An arginine on one helix of the target, a chorismate mutase from Actinomycetes, meets a serine, a lysine and a glutamine of the starting binder, a 63-residue miniprotein.

Target sequence: MHGRLSSLLLAAGASVALVCAPQPASAQPSQPLLPLTDLAAERALIANAVAAAKWGTGGPIEDPARERRILATVAERAADIGIDPATATRIFRDQLTAGKLVQRALHAYWTAHPERQPTAWPDLATEVRPALDRITGELLAQLEATGTARADRTCPHHLFRAVRTVGEARSLDPLHRTALERAVRSVCHPDDT

Starting binder: MDGLSPEDRKVVREWFEQNLGDPPDDEDNPWSIAFIRRILKESAEKQAKSEDSDGRFSFFDQD

Co-folded model of the target and the binder:
Amino acid sequence: MHGRLSSLLLAAGASVALVCAPQPASAQPSQPLLPLTDLAAERALIANAVAAAKWGTGGPIEDPARERRILATVAERAADIGIDPATATRIFRDQLTAGKLVQRALHAYWTAHPERQPTAWPDLATEVRPALDRITGELLAQLEATGTARADRTCPHHLFRAVRTVGEARSLDPLHRTALERAVRSVCHPDDT
Amino acid sequence: MDGLSPEDRKVVREWFEQNLGDPPDDEDNPWSIAFIRRILKESAEKQAKSEDSDGRFSFFDQD
């Protein structure tokens, strides 16, 4: 006789119509190799300043003792942050090779056209080398952050896209575009031995 | 030029052809001092932000 009716439960069903907005699985994947590739391009551009400094002092482009020290430090730092040192040194050897490609091209150009040789450039020790040190540290951080992407079978597609995107964004000339491609050639490391 | 692919040698030749008429101080030219100084300034700004946020950096290219 004294029952309260609970006919207020009707509104509970209205929320079902808003369930499960389609998951954005069709959203374009990010470019996971873009920051790594941009750092390599920046390094290739800075090689112009290195070339000018060596041209003015008569110093050789090939400096095996310095290169060994750089690679040894890269290997040590890679181990400290949990990256395979062999992987890091392989990739950084490509960075050194790309930089030397730019330097050799510039020295050949200035040899052929002495009127175009540099007359003033940024200071190597206080302006150029600190930039190279920053890029080295950030490249190592990117190797750590991109381990999954670099091992994935889609890595070559992502790398190709990143190289094209960076080349366009920085308006890279053919020399620096070739240097960039050389600099990142070992970035993809598929598990399929 | 040992170790350079035929593709790399072609790139060097094309670069020479493209740059023979270019003035060295063109700000749009990556070889100009103004362009290089801008790139180095941007690098220094990134370094300052990184040091401010976590203070980590590697310094092993001395010498």

That arginine is Arg134. The binder's second helix runs past it and lies against the target's Ile46, Pro122 and Val128, while the first helix covers the target's Ala105, Leu106, Tyr109 and Leu175. All structures and effects on binding here are computed, not measured. At each step, a script makes changes to the current lead.

The first step puts valine in place of the binder's Leu20, isoleucine in place of Phe35, aspartate in place of Leu40 and glutamate in place of Asp61, and is predicted to diminish binding. Leu20 rests on the target's His113, and Leu40 on Pro122 and Val128, while the other two contribute little contact. The variant has no reliable pose, but a charge on that nonpolar patch is a plausible cost.

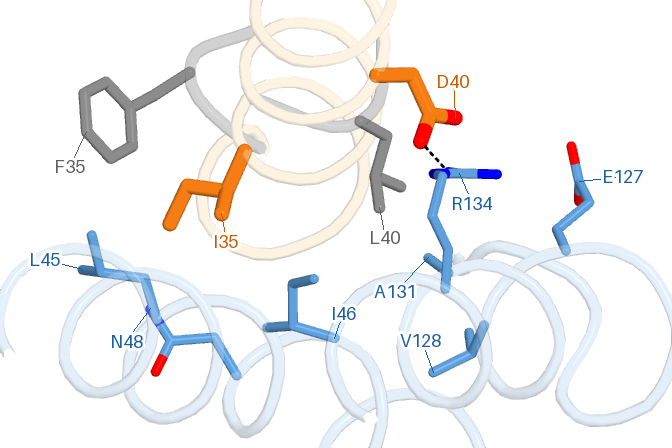
Aspartate in place of Leu40 and isoleucine in place of Phe35 near the target's Leu45, Ile46 and Val128, with old side chains gray, new ones orange and target residues blue. Only one of the repeated predictions is pictured each time, with dashes for its possible hydrogen bonds; some don't hold up in repeat predictions, and the text doesn't count them.

Arginine in place of Leu4, serine in place of Ile39, lysine in place of Ser43 and leucine in place of Phe57 also diminish predicted binding. The new placement is uncertain. Ile39 packs against the target's Ile46, and Ser43 hydrogen-bonds to Arg134, so I suspect lost packing and a positive charge brought up to an arginine.

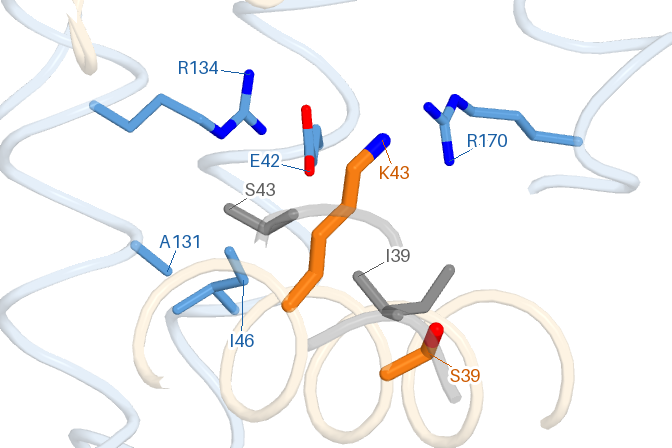
Lysine in place of Ser43 and serine in place of Ile39, laid onto the earlier pose beside the target's Glu42, Ile46 and Arg134.

With serine in place of Leu40 and glutamate in place of Lys46, predicted binding is diminished. No dependable pose emerges. Lys46 sits near the target's Arg134 and Arg170, which might welcome an acid, but its salt bridge is with Glu42, which would repel one. Serine also offers little to cover Pro122 and Val128.

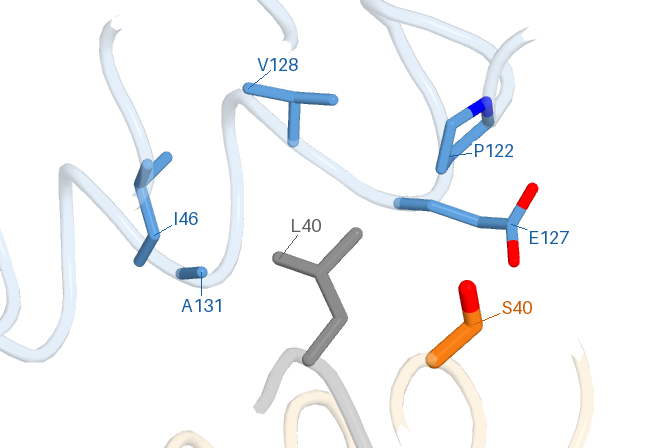
Serine in place of Leu40, laid onto the earlier pose near the target's Ile46, Pro122 and Val128.

Next come isoleucine in place of Val12, methionine in place of Phe16, glycine in place of Asp22 and arginine in place of Lys46, which leave predicted binding about the same. Arginine keeps the bridge to the target's Glu42, and glycine keeps the backbone hydrogen bond to Arg116. The pose shifts: Ile12 moves onto the target's Leu175 and Thr178, and Met16 onto Ala105 and Tyr109. This may offset lost contacts, including the bridge from the binder's Asp8 to Arg182. The starting design remains the lead.

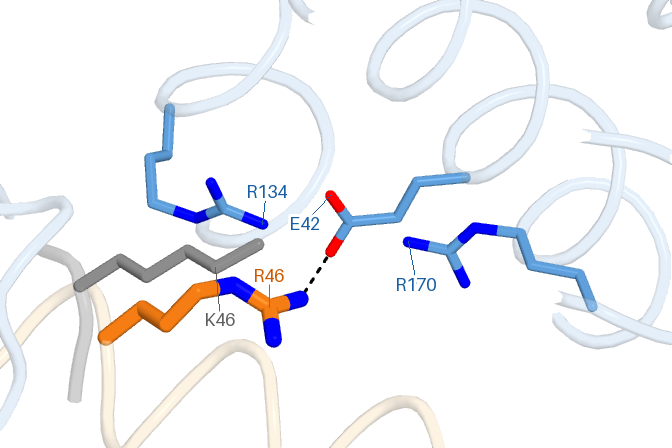
Arginine in place of Lys46, with the target's Glu42, Arg134 and Arg170.

Tyrosine in place of both Trp31 and Gln47 makes little difference to predicted binding. Tyr31 retains the tryptophan's packing on the target's Leu106, Leu175 and His176 and adds hydrogen bonds to Asp173 and His176, while Tyr47 still lies on Arg134. The added bonds bring no evident gain, perhaps because those polar groups must give up water to form them, and neither change is kept.

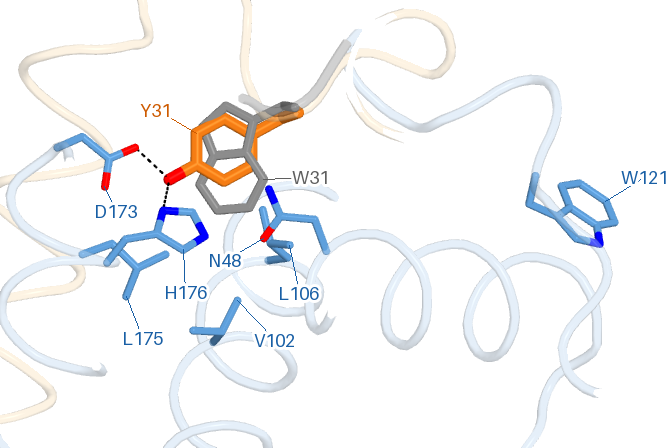
Tyrosine in place of Trp31, among the target's Leu106, Asp173, Leu175 and His176.

Tyrosine in place of Ile39, isoleucine in place of Leu40, aspartate in place of Ser43 and tyrosine in place of Gln47 are together predicted to diminish binding. The model cannot place this variant firmly. Since Tyr47 was tolerated before, suspicion falls on the others, which reshape the face meeting the target's Ile46, Val128 and Arg134.

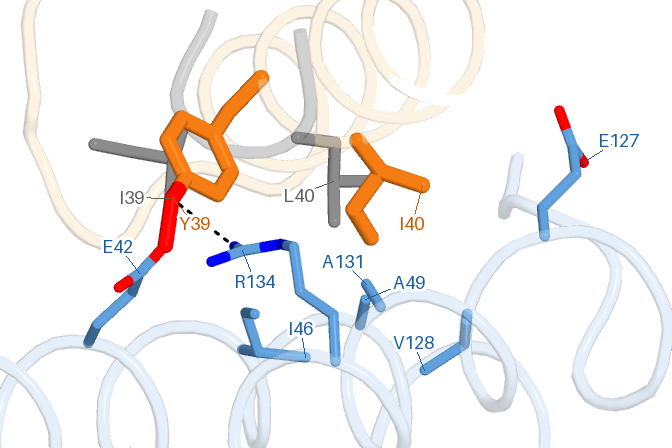
Isoleucine in place of Leu40 and tyrosine in place of Ile39, near the target's Ile46, Val128 and Arg134.

Asparagine in place of Leu40, with glutamine in place of Phe60, diminishes predicted binding and leaves the pose unresolved. Phe60 only grazes the target's Asp133, so the likelier cause is a polar amide where leucine covered Pro122 and Val128.

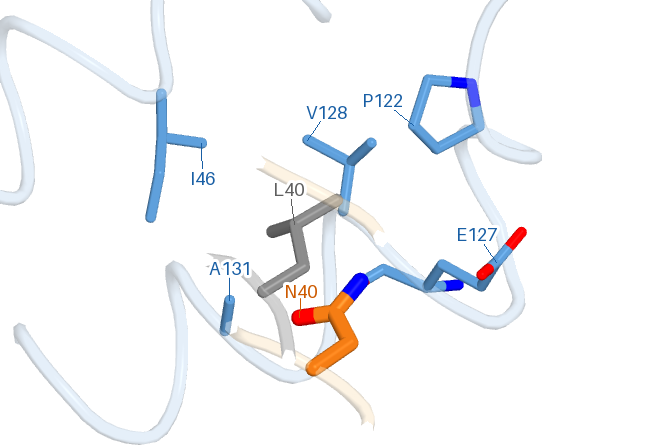
Asparagine in place of Leu40, laid onto the earlier pose by the target's Pro122, Glu127 and Val128.

Isoleucine in place of Phe16 and alanine in place of Gln47 are predicted to boost binding. Both keep their target partners, Ala108 and Tyr109 for the isoleucine and Arg134 for the alanine. Elsewhere the binder's Trp15 gains Ala105 and Leu40 gains Glu127, while Asp22 loses its bond to Arg116 and Trp31 leaves Leu175. Smaller side chains may let the helices settle better, though neither change can be credited alone. This becomes the current lead.

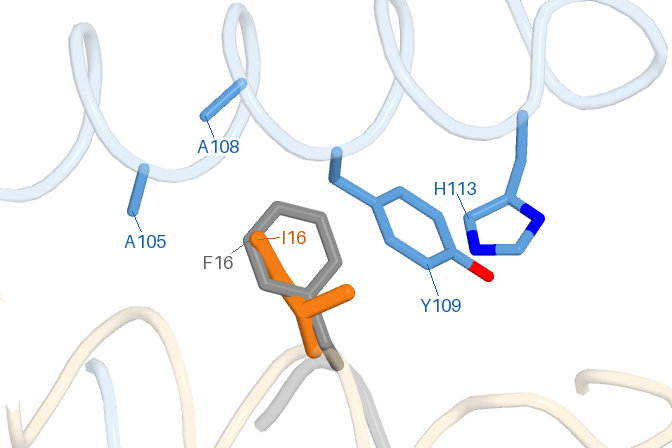
Isoleucine in place of Phe16, with the target's Ala105, Ala108, Tyr109 and His113.

On this background, valine in place of Leu20 and tryptophan in place of Lys46 sharply diminish predicted binding. With no trustworthy pose, I can only reason from the lead. Tryptophan cannot form the salt bridge to the target's Glu42, and valine, shorter and less suited to a helix, may disturb the contacts with His113 and Arg116.

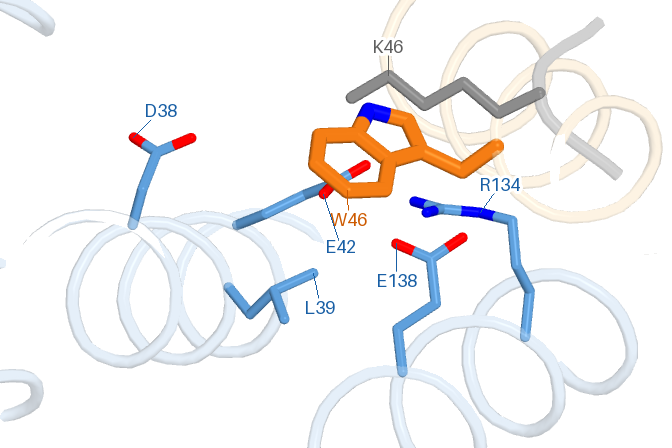
Tryptophan in place of Lys46, laid onto the earlier pose near the target's Asp38, Glu42 and Arg134.

Tyrosine in place of Asp8, asparagine in place of Ile16, valine in place of Ala47 and leucine in place of Gln62 are predicted to diminish binding greatly. The pose is again uncertain. Tyrosine gives up the charge that pairs with the target's Arg182, and asparagine brings a polar group to Ala108 and Tyr109, where phenylalanine, methionine and isoleucine have all been accommodated.

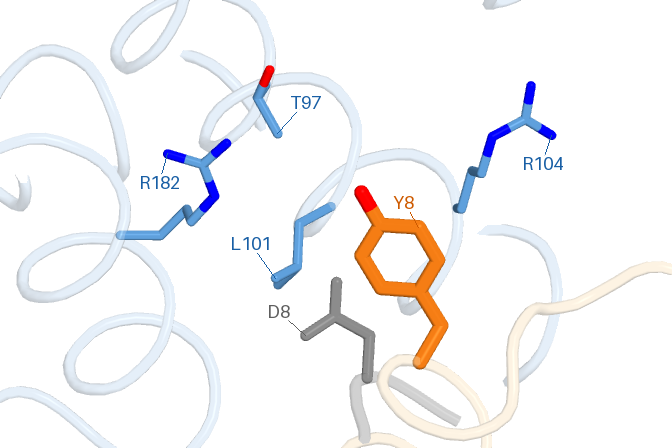
Tyrosine in place of Asp8, beside the target's Leu101, Arg104 and Arg182.

Another step has glutamine in place of Gly3, serine in place of Gly21, phenylalanine in place of Ile36 and glutamine in place of Leu40; predicted binding is diminished. The pose shifts, and Phe36 spreads onto the target's Ile46, Glu127 and Val128, formerly Leu40's partners, while Gln40 merely brushes the surface. Ser21 loses the backbone bond to Arg116, and the binder's Ile16 comes off Ala108. The larger ring apparently does not repay these losses.

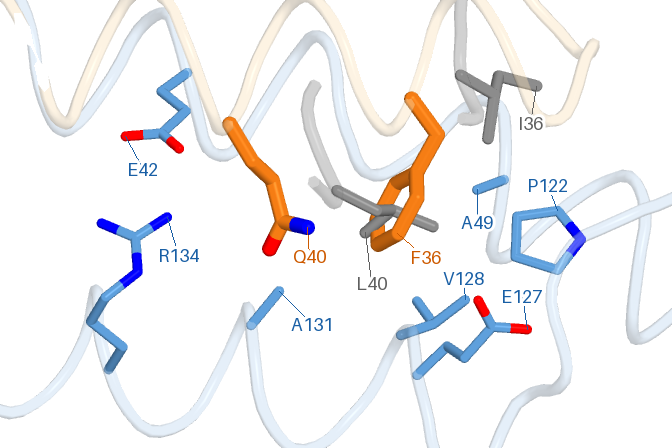
Phenylalanine in place of Ile36 and glutamine in place of Leu40, with the target's Ala49, Pro122, Val128 and Arg134.

Predicted binding is essentially unchanged by glutamine in place of Asp22 and serine in place of Gln62. Gln22 restores a backbone bond to the target's Arg116, and the binder's Asp61 picks up Arg129, but position 62 has no stable partner before or after. These peripheral contacts seem to matter little, and the lead stands.

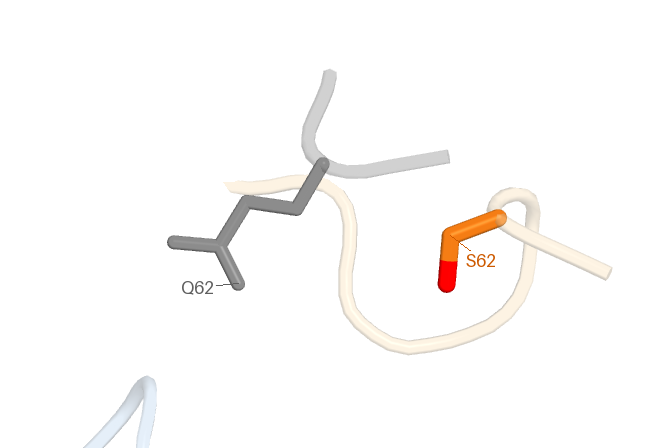
Serine in place of Gln62, with the old binder laid onto the new pose and no target residue near enough to draw.

Glutamine in place of Glu7, glutamine in place of Asn19, proline in place of Gly21 and leucine in place of Phe35 diminish predicted binding. The variant cannot be placed reliably, and all the replaced residues have target partners: Glu7 bridges to Arg182, Asn19 bonds to Tyr109, Gly21 to Arg116, and Phe35 rests on Leu45. Proline could also distort the end of the first helix.

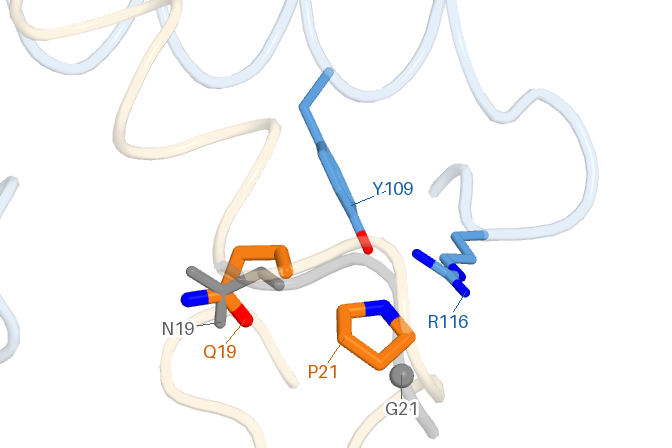
Glutamine in place of Asn19 and proline in place of Gly21, next to the target's Tyr109 and Arg116.

Asparagine in place of Gly21, glycine in place of Leu40, leucine in place of Ala47 and leucine in place of Phe59 are predicted to diminish binding as well. No firm pose is available. Glycine removes the side chain that covers the target's Ile46, Pro122 and Val128 and tends to loosen a helix, though the other changes, near Arg116, Arg134 and Asp133, may contribute.

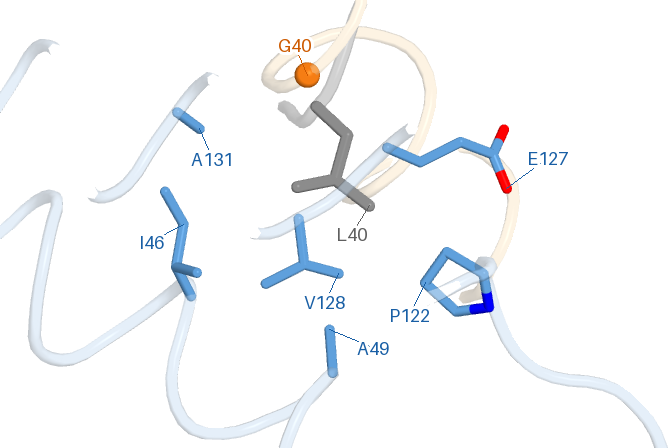
Glycine in place of Leu40, with the target's Ile46, Pro122, Glu127 and Val128.

Phenylalanine in place of Leu4 and methionine in place of Phe35 diminish predicted binding. In the lead, Leu4 lies against the target's Arg104 and Phe35 against Leu45. Both replacements are nonpolar, so shape may matter, but without a settled pose the contacts do not explain the result.

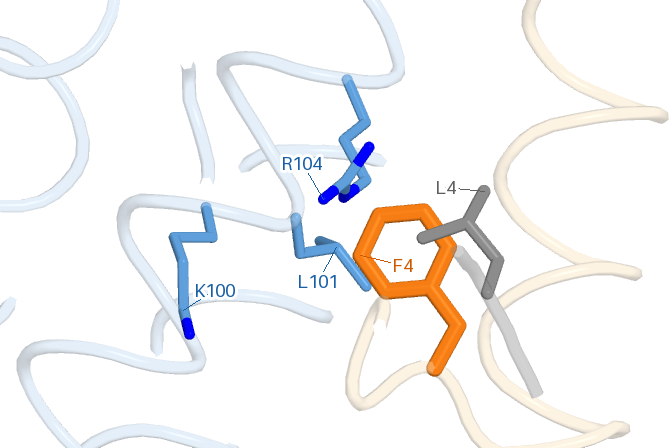
Phenylalanine in place of Leu4, near the target's Lys100, Leu101 and Arg104.

With alanine in place of Leu4, phenylalanine in place of Trp31, valine in place of Ile36 and valine in place of Ser58, predicted binding is strongly diminished. The placement is unreliable. Shortening Leu4 and Ile36 could weaken packing on the target's Arg104 and on Asn48, Ala49 and Pro122. Trp31 touches Leu106, but tyrosine was tolerated in its place, so a smaller ring is a less obvious cause.

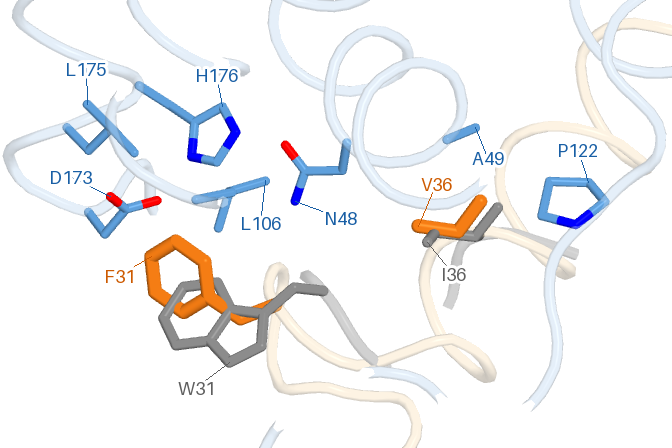
Valine in place of Ile36 and phenylalanine in place of Trp31, with the target's Asn48, Ala49, Leu106 and Pro122.

Leucine in place of Asp22, alanine in place of Trp31, leucine in place of Ala44 and histidine in place of Phe57 are predicted to boost binding greatly. Leu44 reaches the target's Ala131, where alanine had no lasting contact. Ala31 meets Tyr109 instead of Leu106, and the binder's Trp15 gains Asp173, perhaps using room left by the departed ring. Leu22 makes the backbone bond to Arg116, and His57 stays clear of the target. The binder's Leu20 gains Tyr109, while Asn19 loses its bond there. No change is isolated, and all four are kept.

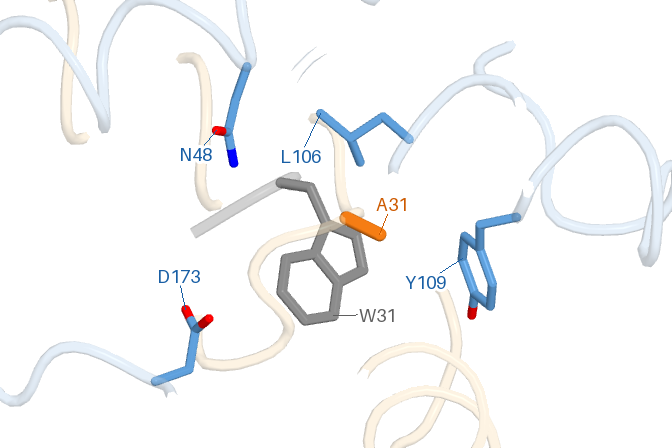
Alanine in place of Trp31, with the target's Asn48, Leu106, Tyr109 and Asp173.

That design is the best of the run, carrying Ile16, Leu22, Ala31, Leu44, Ala47 and His57. It has a confidently modelled interface and is predicted to bind far better than the start.

Final binder: MDGLSPEDRKVVREWIEQNLGLPPDDEDNPASIAFIRRILKESLEKAAKSEDSDGRHSFFDQD

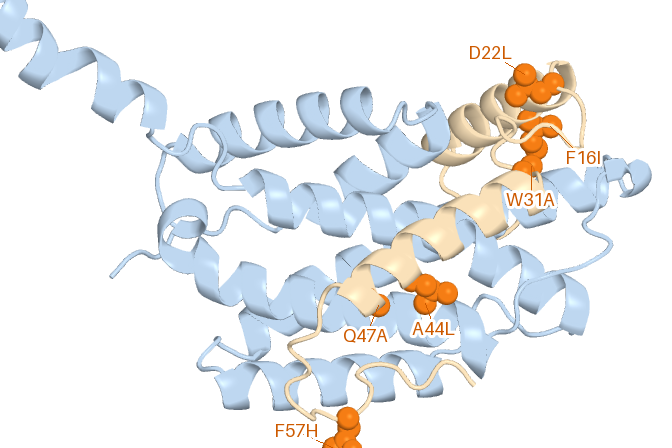
The whole final complex, with the target pale blue, the binder pale orange and side chains that differ from the start as orange spheres.

The predictions favor nonpolar faces on both binder helices. On the first, Trp15, Ile16 and Leu20 cover the target's Ala105, Leu106, Tyr109 and His113. On the second, Ile36, Leu40 and Leu44 cover Ala49, Pro122, Val128 and Ala131, with Phe35 and Ile39 on Leu45. Leucine at binder position 40 has the most consistent support: every variant replacing it fares worse, even with isoleucine, although always alongside other changes.

Around this packing, the models favor a positive side chain at binder position 46 for the target's Glu42, and small residues at 43 and 47 against Arg134. The binder's Asp8 pairs with Arg182, though one variant loses that bridge without net cost. Position 22 bonds through its backbone and accepts varied side chains, and position 31 needs no aromatic ring. On these predictions, avoid polar residues at binder positions 16 and 40, charges at 43, and an acid or bulky ring at 46, and be wary of replacing Leu4, Leu20, Gly21, Phe35, Ile36 or Ile39.